User: What chemical problem does this site on the ribosomal silencing factor RsfS, from a Planctomycetota bacterium, pose for a nanobody?

Expert: It mixes aromatic and aliphatic side chains with acidic ones and stretches of polar backbone. A binder has to cover the greasy parts while leaving the polar groups with hydrogen-bond partners or access to water. All structures and binding effects discussed here are computed, not measured.

User: These are the sequences, numbered sequentially along each chain.

Target: MTHGKSGAQAASTPQESTPSYSPARLAHAVGDLILDKKGENLVVIDVEKVTSLADLIVVATGTSRRHVLAMATEIHAMAKQKGLPLLGEEGLDQGWWILIDLGDVVVHIMQAEAREYYDLEAIWGDGEVVRRMGPDDVVA

Starting nanobody: QVQLQESGGGLVQAGGSLRLSCAASGSIASNAYAGWYRQAPGKQREFVAISFEQRGLYAGSVKGRFTISRDNAKNTVYLQMNSLEPEDTAVYYCNVFQNRKLYWGQGTQVTVSA

Predicted structure:
């Protein structure tokens, strides 16, 4: 296995077999969870070359404050279940734009107005979009 | 309900520093979002920084040089700008989102000379 740094002598290192983690796998798992909860306009951006604060950014749109909070709750629960770092959460009170910092992955769940004013794809435009799902996939 | 007024802009040499202030006419809630945008002549408005309650995000072009902060007791949002470059020349606008409404300031000019 060469996805991580596998110099292991053992046939299956405990780390690789037990916590099947990488930043990309985490970002896609978060993305899958968002889509399962009917989140919209999912974008996953590789920002390793743009910032040292995260490897990937996950951005999604919710249709209401309640919807945004529900997705945030599910992501928090997944992080706890998997024993992943939860370095911080912002915006839960307002439910307009929620930030969830999972270390290597930072998640942004935004109501449409927030996403329009704070165009994270423009902010992270030097990053590489590695996944896109939803109505914003269609280019006119 | 909330009116925002920026100040602290002006002319500065490249490499210099400025601190912008954004004074609110009313209370800024601790859970409000506060941010800065800028617009240079002939260019589109550009995100600069956003402050959540406990952290800030920055555009790549200003990261490491600019710091957003706020003092909710004084109803003021700040942008500390260090190592200024001519490309930082723009009108800087603050904004605050709270209580389901986004408020904008009227802008302050920053000019960085070579």
């Amino acid at each position: 296995m060469t996805h991580g740094k596998s110099g292991a002598q053992a046939a299956s290192t405990p780390q690789e077999s037990t916590p099947s983690y990488s930043p990309a796998r985490l970002a896609h798992a978060v993305g899958d969870l968002i889509l399962d909860k009917k989140g919209e306009n999912l974008v996953v951006i590789d920002v390793e070359k743009v910032t040292s604060l995260a490897d990937l950014i996950v951005v999604a749109t919710g249709t209401s404050r309640r919807h945004v909070l529900a997705m945030a709750t599910e992501i928090h629960a997944m992080a706890k279940q998997k024993g992943l770092p939860l370095l911080g959460e912002e915006g839960l009170d307002q439910g307009w734009w929620i930030l969830i910092d999972l270390g290597d992955v930072v998640v942004h769940i935004m109501q449409a107005e927030a996403r329009e004013y704070y165009d994270l794809e423009a902010i992270w435009g030097d990053g590489e979009v590695v996944r896109r799902m939803g109505p914003d996939d269609v280019v006119a | 309900q909330v009116q925002l007024q920026e100040s602290g802009g002006g002319l500065v040499q490249a490499g210099g520093s400025l601190r912008l202030s954004c004074a609110a006419s009313g209370s800024i809630a601790s859970n409000a979002y506060a941010g800065w945008y800028r617009q240079a002549p002939g260019k589109q408005r550009e995100f600069v920084a956003i402050s959540f309650e406990q952290r800030g995000l920055y555009a790549g072009s200003v990261k490491g040089r600019f710091t957003i902060s706020r003092d909710n007791a004084k109803n003021t949002v700040y942008l500390q700008m260090n190592s200024l470059e001519p490309e930082d020349t723009a009108v800087y606008y603050c904004n605050v989102f709270q209580n389901r409404k986004l408020y904008w300031g009227q802008g302050t000019q920053v000019t960085v000379s070579a």

Each mutant is compared with the parent sequence, the best design so far. What does R55S+Y58M+F97L do to the nanobody?

Expert: It is predicted to bind far worse, with no reliable pose. In the parent sequence, CDR2 residue R55 forms a salt bridge with target D101 and rests against E90 and L99. Binder Y58 only grazes target I123, and F97 in CDR3 lies against target W96. Serine cannot make that salt bridge, but the three mutations cannot be judged separately.

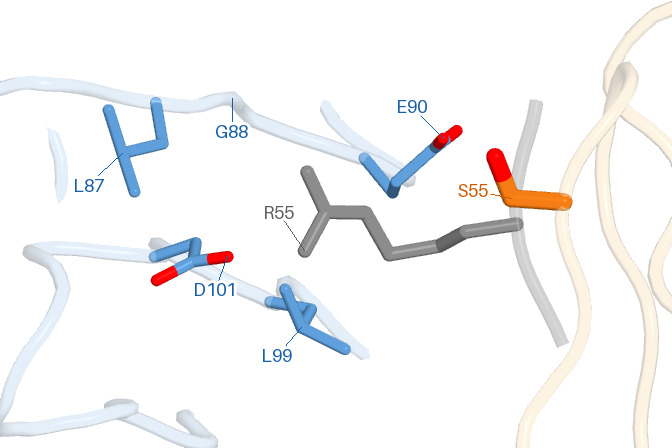
R55S overlaid on the parent pose near target E90, L99 and D101, with the old side chain gray, the new one orange and target residues blue. These views use one predicted model apiece and draw its polar contacts as dashes; the discussion ignores those that don't recur across predictions.

User: What about F52N?

Expert: The modelled interface deteriorates sharply, leaving no dependable pose. The ring of F52, in CDR2, covers target E90, W97 and L99. Asparagine is smaller and polar, so it probably makes a poor cover for this largely hydrophobic patch.

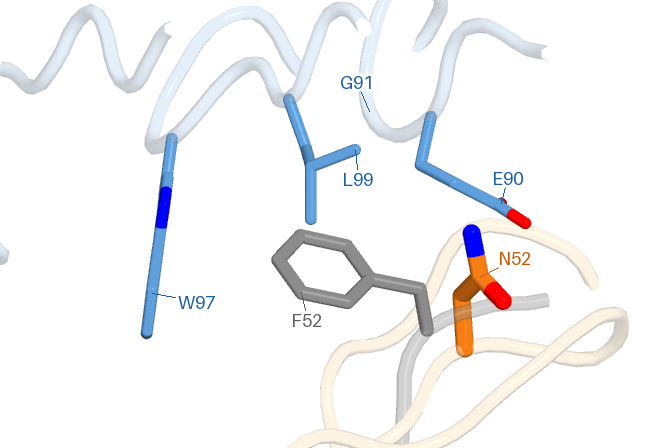
F52N overlaid on the parent pose beside target E90, W97 and L99.

User: And Q54K?

Expert: This mutant is predicted to bind better and becomes the parent sequence. CDR2 position 54 keeps its backbone hydrogen bond to target E90, and lysine adds side-chain contact with that residue. A positive charge plausibly suits the acidic neighbour, although no salt bridge appears.

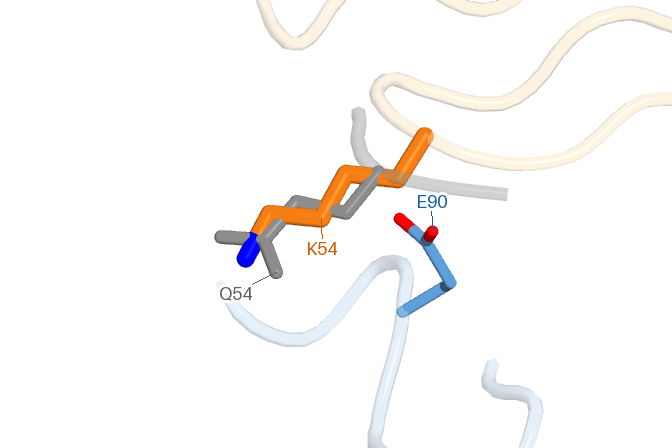
Q54K beside target E90.

User: How does R55T+F97Y+R100P fare?

Expert: The modelled interface improves, and all three mutations carry forward. Binder T55 gives up the salt bridge to target D101, but keeps the backbone hydrogen bond to E90 and the contact with L99, and adds another hydrogen bond to E90. Binder Y97 lies against target W96 as phenylalanine does. In CDR3, R100P removes a positive charge near target R65, and the proline makes no lasting contact. The extra bond or reduced repulsion may help; either way, the salt bridge is dispensable in this combination.

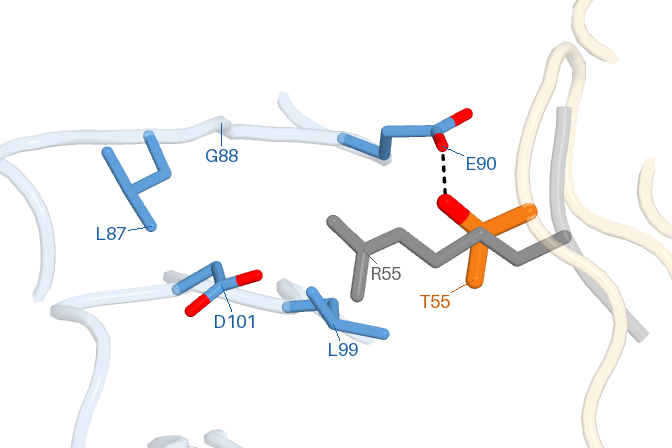
R55T near target E90, L99 and D101.

User: What happens with Y97A?

Expert: Predicted binding is much worse. Alanine still touches target W96 and now also Y118, but the surroundings shift. Binder F47 loses target Y118, L102 loses target E113, and N31 bonds to target Q94 through its backbone instead of its side chain. Binder N99 gains contact with W96, yet that probably cannot replace a broad ring lying against the tryptophan.

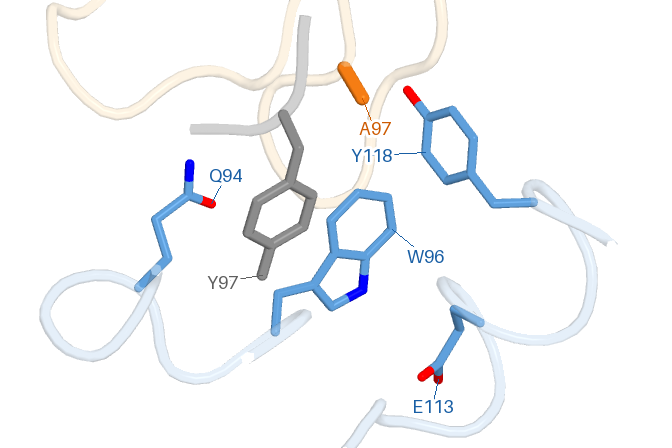
Y97A among target Q94, W96, E113 and Y118.

User: What is the result of E53Y+N95Q+N99L?

Expert: The mutant is predicted to bind far worse and has no convincing pose. In the parent sequence, the backbones of binder E53 and N99 hydrogen-bond to target E90 and Q94 respectively, while N95 in CDR3 bonds to target Y118. Backbone bonds can survive substitution, so the longer glutamine disturbing the Y118 bond is one possibility, though nothing isolates it.

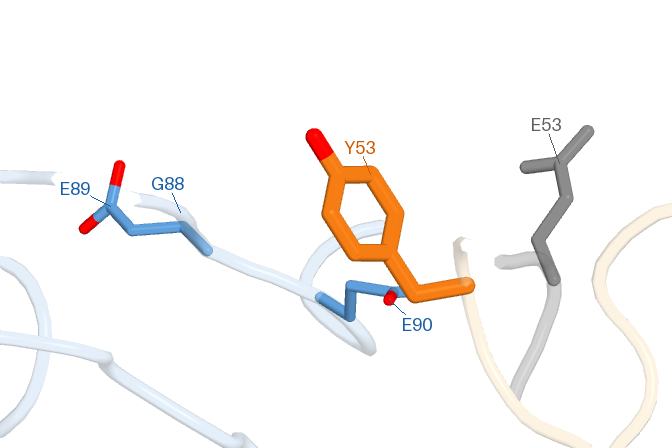
E53Y overlaid on the parent pose near target G88, E89 and E90.

User: How about Y33E+L102W?

Expert: Here the modelled interface deteriorates severely, and no trustworthy pose emerges. Y33 in CDR1 hydrogen-bonds to the backbone of target G91 and W97 and nestles against Q94 and both tryptophans. Glutamate would replace its ring with a charge. Tryptophan might also crowd the spot where L102, in CDR3, meets target W96, E113 and Y117.

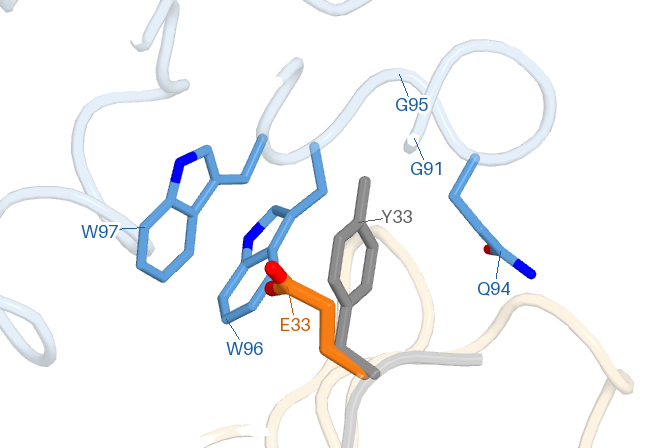
Y33E overlaid on the parent pose among target G91, Q94, W96 and W97.

User: And F52Y+N95D+N99S?

Expert: It is expected to bind much worse, without a settled pose. Tyrosine adds a hydroxyl where binder F52 meets target W97 and L99, and aspartate puts a charge on the partner of target Y118. Either could be costly to bury. The parent's N99 bonds to target Q94 through its backbone, so the effect of serine is unclear.

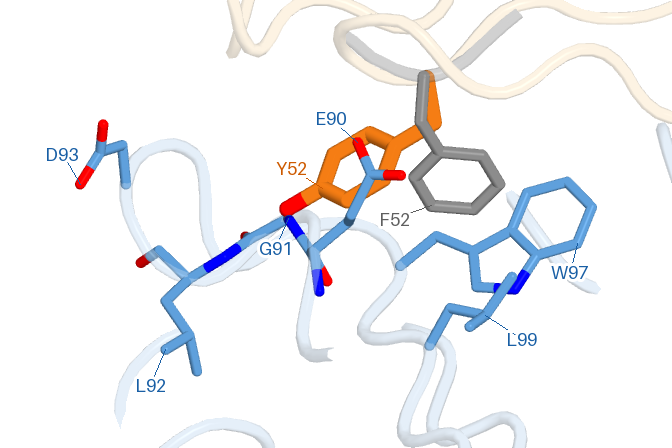
F52Y overlaid on the parent pose near target E90, W97 and L99.

User: What does F52S+T55S+Y58I give?

Expert: A far poorer modelled interface, with no reliable placement. Serine at binder position 52 would uncover the target W97 and L99 patch, which fits the asparagine result. T55S also removes a methyl group near L99, while Y58I alters only a glancing contact with target I123. Their shares are unresolved.

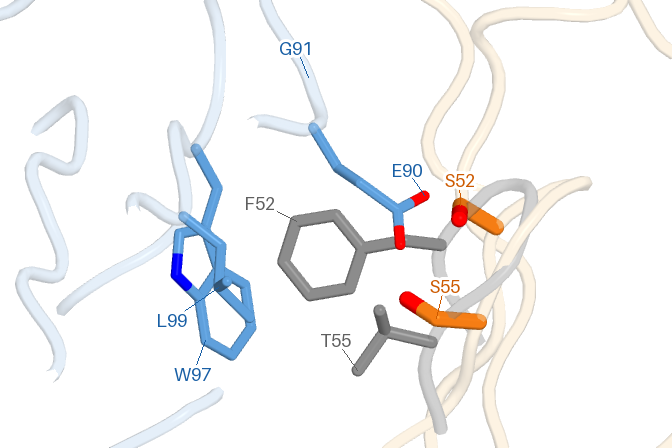
F52S and T55S overlaid on the parent pose near target E90, W97 and L99.

User: What about N31T+F52L?

Expert: This pair is predicted to bind better and joins the parent sequence. In CDR1, T31 keeps the hydrogen bonds to target D93 and Q94, while its packing moves from Q94 to D93. Binder L52 covers E90, W97 and L99 as phenylalanine does, suggesting that an aromatic ring is optional. Neighbouring E53 gains contact with target E90 and a hydrogen bond to the G91 backbone. These gains may outweigh losing binder Y37's bond to the Y118 backbone and L102's contact with E113, but neither mutation can be credited alone.

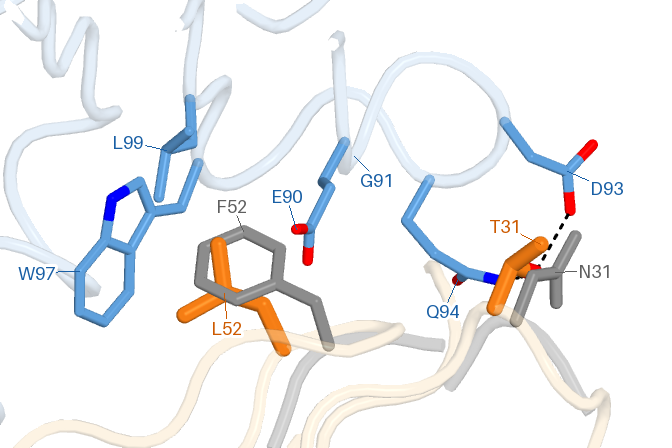
F52L and N31T with target E90, D93, Q94, W97 and L99.

User: How does L52W+Y97I compare?

Expert: The modelled interface deteriorates greatly, and the pose is uncertain. Tryptophan may be too bulky where binder L52 meets target E90, W97 and L99. Isoleucine also removes the ring facing target W96, so either could be responsible.

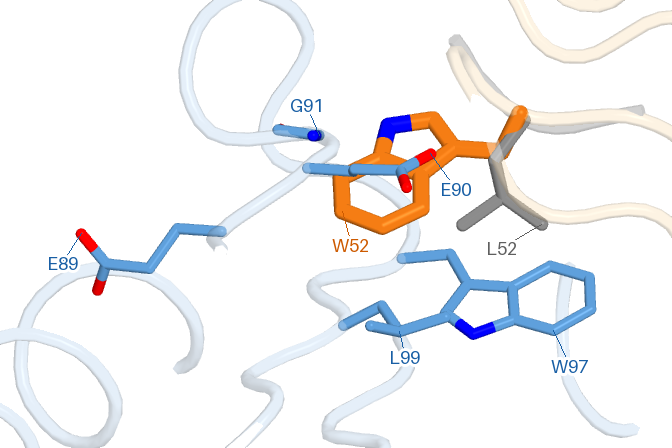
L52W overlaid on the parent pose beside target E90, W97 and L99.

User: And G35A+L52V?

Expert: Binding is predicted to be far worse. The shorter valine still touches target E90 and W97 but no longer reaches L99, and binder E53 loses its backbone bond to E90. In CDR1, A35 presses on target Y118, which glycine only brushes, while framework F47 loses that contact. Too little reach at 52 and crowding at 35 are both plausible.

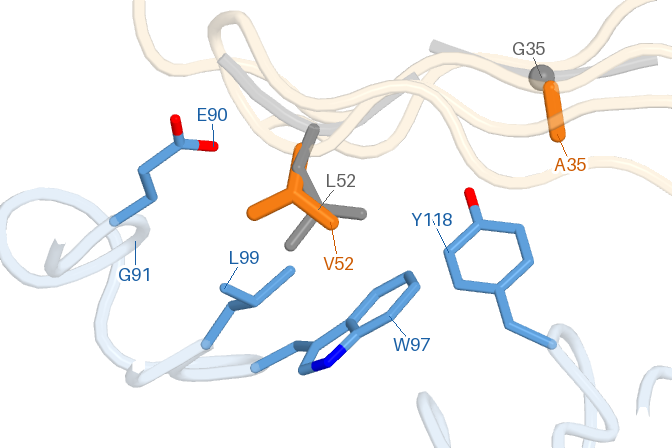
L52V and G35A with target E90, W97, L99 and Y118.

User: What does L102D do?

Expert: This mutant is predicted to bind much worse, and no credible pose remains. Binder L102 lies against the rings of target W96 and Y117. Aspartate probably sacrifices that hydrophobic contact and brings a negative charge close to target E113.

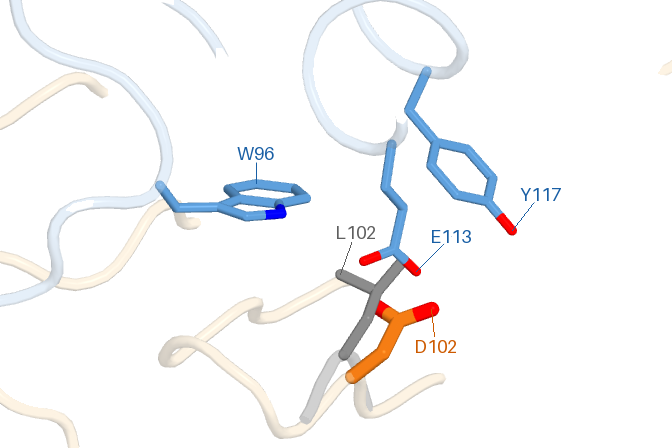
L102D overlaid on the parent pose near target W96, E113 and Y117.

User: How about T31S+Y97L+Q98S?

Expert: The modelled interface deteriorates markedly. Binder S31 loses threonine's hydrogen bonds to target D93 and Q94, and S98 loses a faint touch on Q94. L97 keeps target W96 and, like L102, gains Y118. However, binder Y33 loses its bond to the G91 backbone, framework Y37 stops packing against target Y117 and Y118, and binder E53 sits near the like-charged E90. The spread of changes suggests that the whole nanobody sits differently.

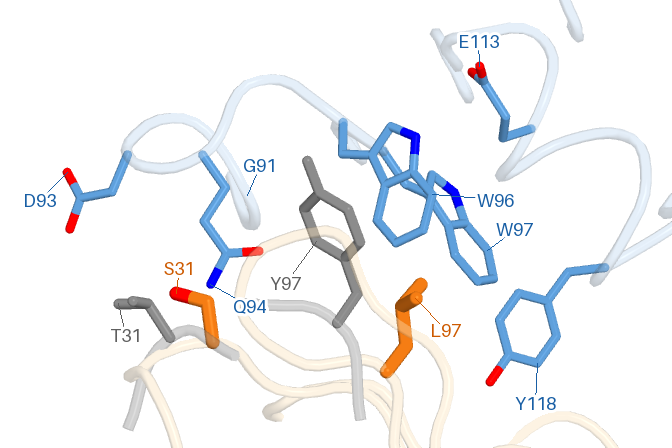
Y97L and T31S with target D93, Q94, W96 and Y118.

User: And T55Y+Y97I?

Expert: It is predicted to bind far worse, lacking a dependable pose. Tyrosine is unlikely to reproduce the short-range hydrogen bond from binder T55 to target E90, and isoleucine again removes the ring beside target W96. Their effects cannot be separated.

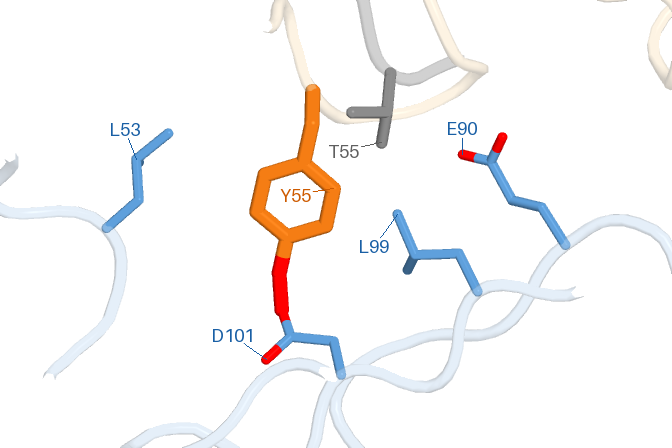
T55Y overlaid on the parent pose near target E90, L99 and D101.

User: Which design comes out best, and what does this target want?

Expert: The best carries N31T+F52L+Q54K+R55T+F97Y+R100P. It has a confidently modelled interface and is predicted to bind far better than the starting nanobody.

Final sequence: QVQLQESGGGLVQAGGSLRLSCAASGSIASTAYAGWYRQAPGKQREFVAISLEKTGLYAGSVKGRFTISRDNAKNTVYLQMNSLEPEDTAVYYCNVYQNPKLYWGQGTQVTVSA

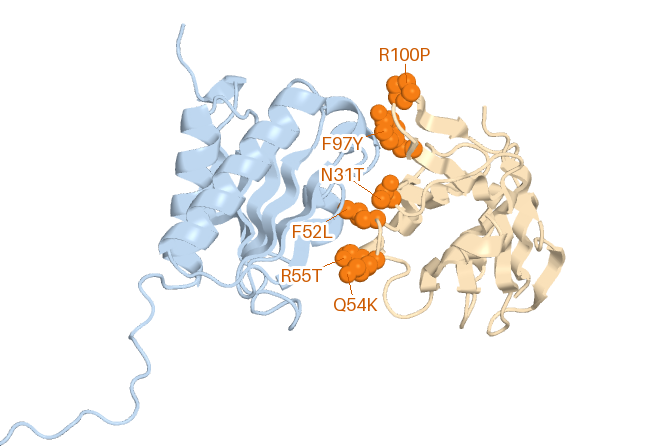
The whole final complex, with the target pale blue, the binder pale orange and side chains that differ from the start as orange spheres.

The predictions favor hydrophobic cover for the target's aromatic residues: leucine or phenylalanine at binder position 52 against W97 and L99, and an aromatic ring at 97 and leucine at 102 against W96. Binder Y33 contacts both tryptophans, while framework Y37, F47 and W104 share the Y117 and Y118 surface, though these residues are not tested individually.

Around that core, the favored design meets target E90 with the backbone of binder residues 53 to 55, lysine at 54 and threonine at 55. Binder T31 hydrogen-bonds to target D93 and Q94, and N95 to Y118.

The clearest things to avoid are a small polar residue at binder position 52, loss of the ring at 97 and an acid at 102. Larger rings at 52, 55 or 102 also appear only in mutants predicted to bind worse, but always alongside other mutations.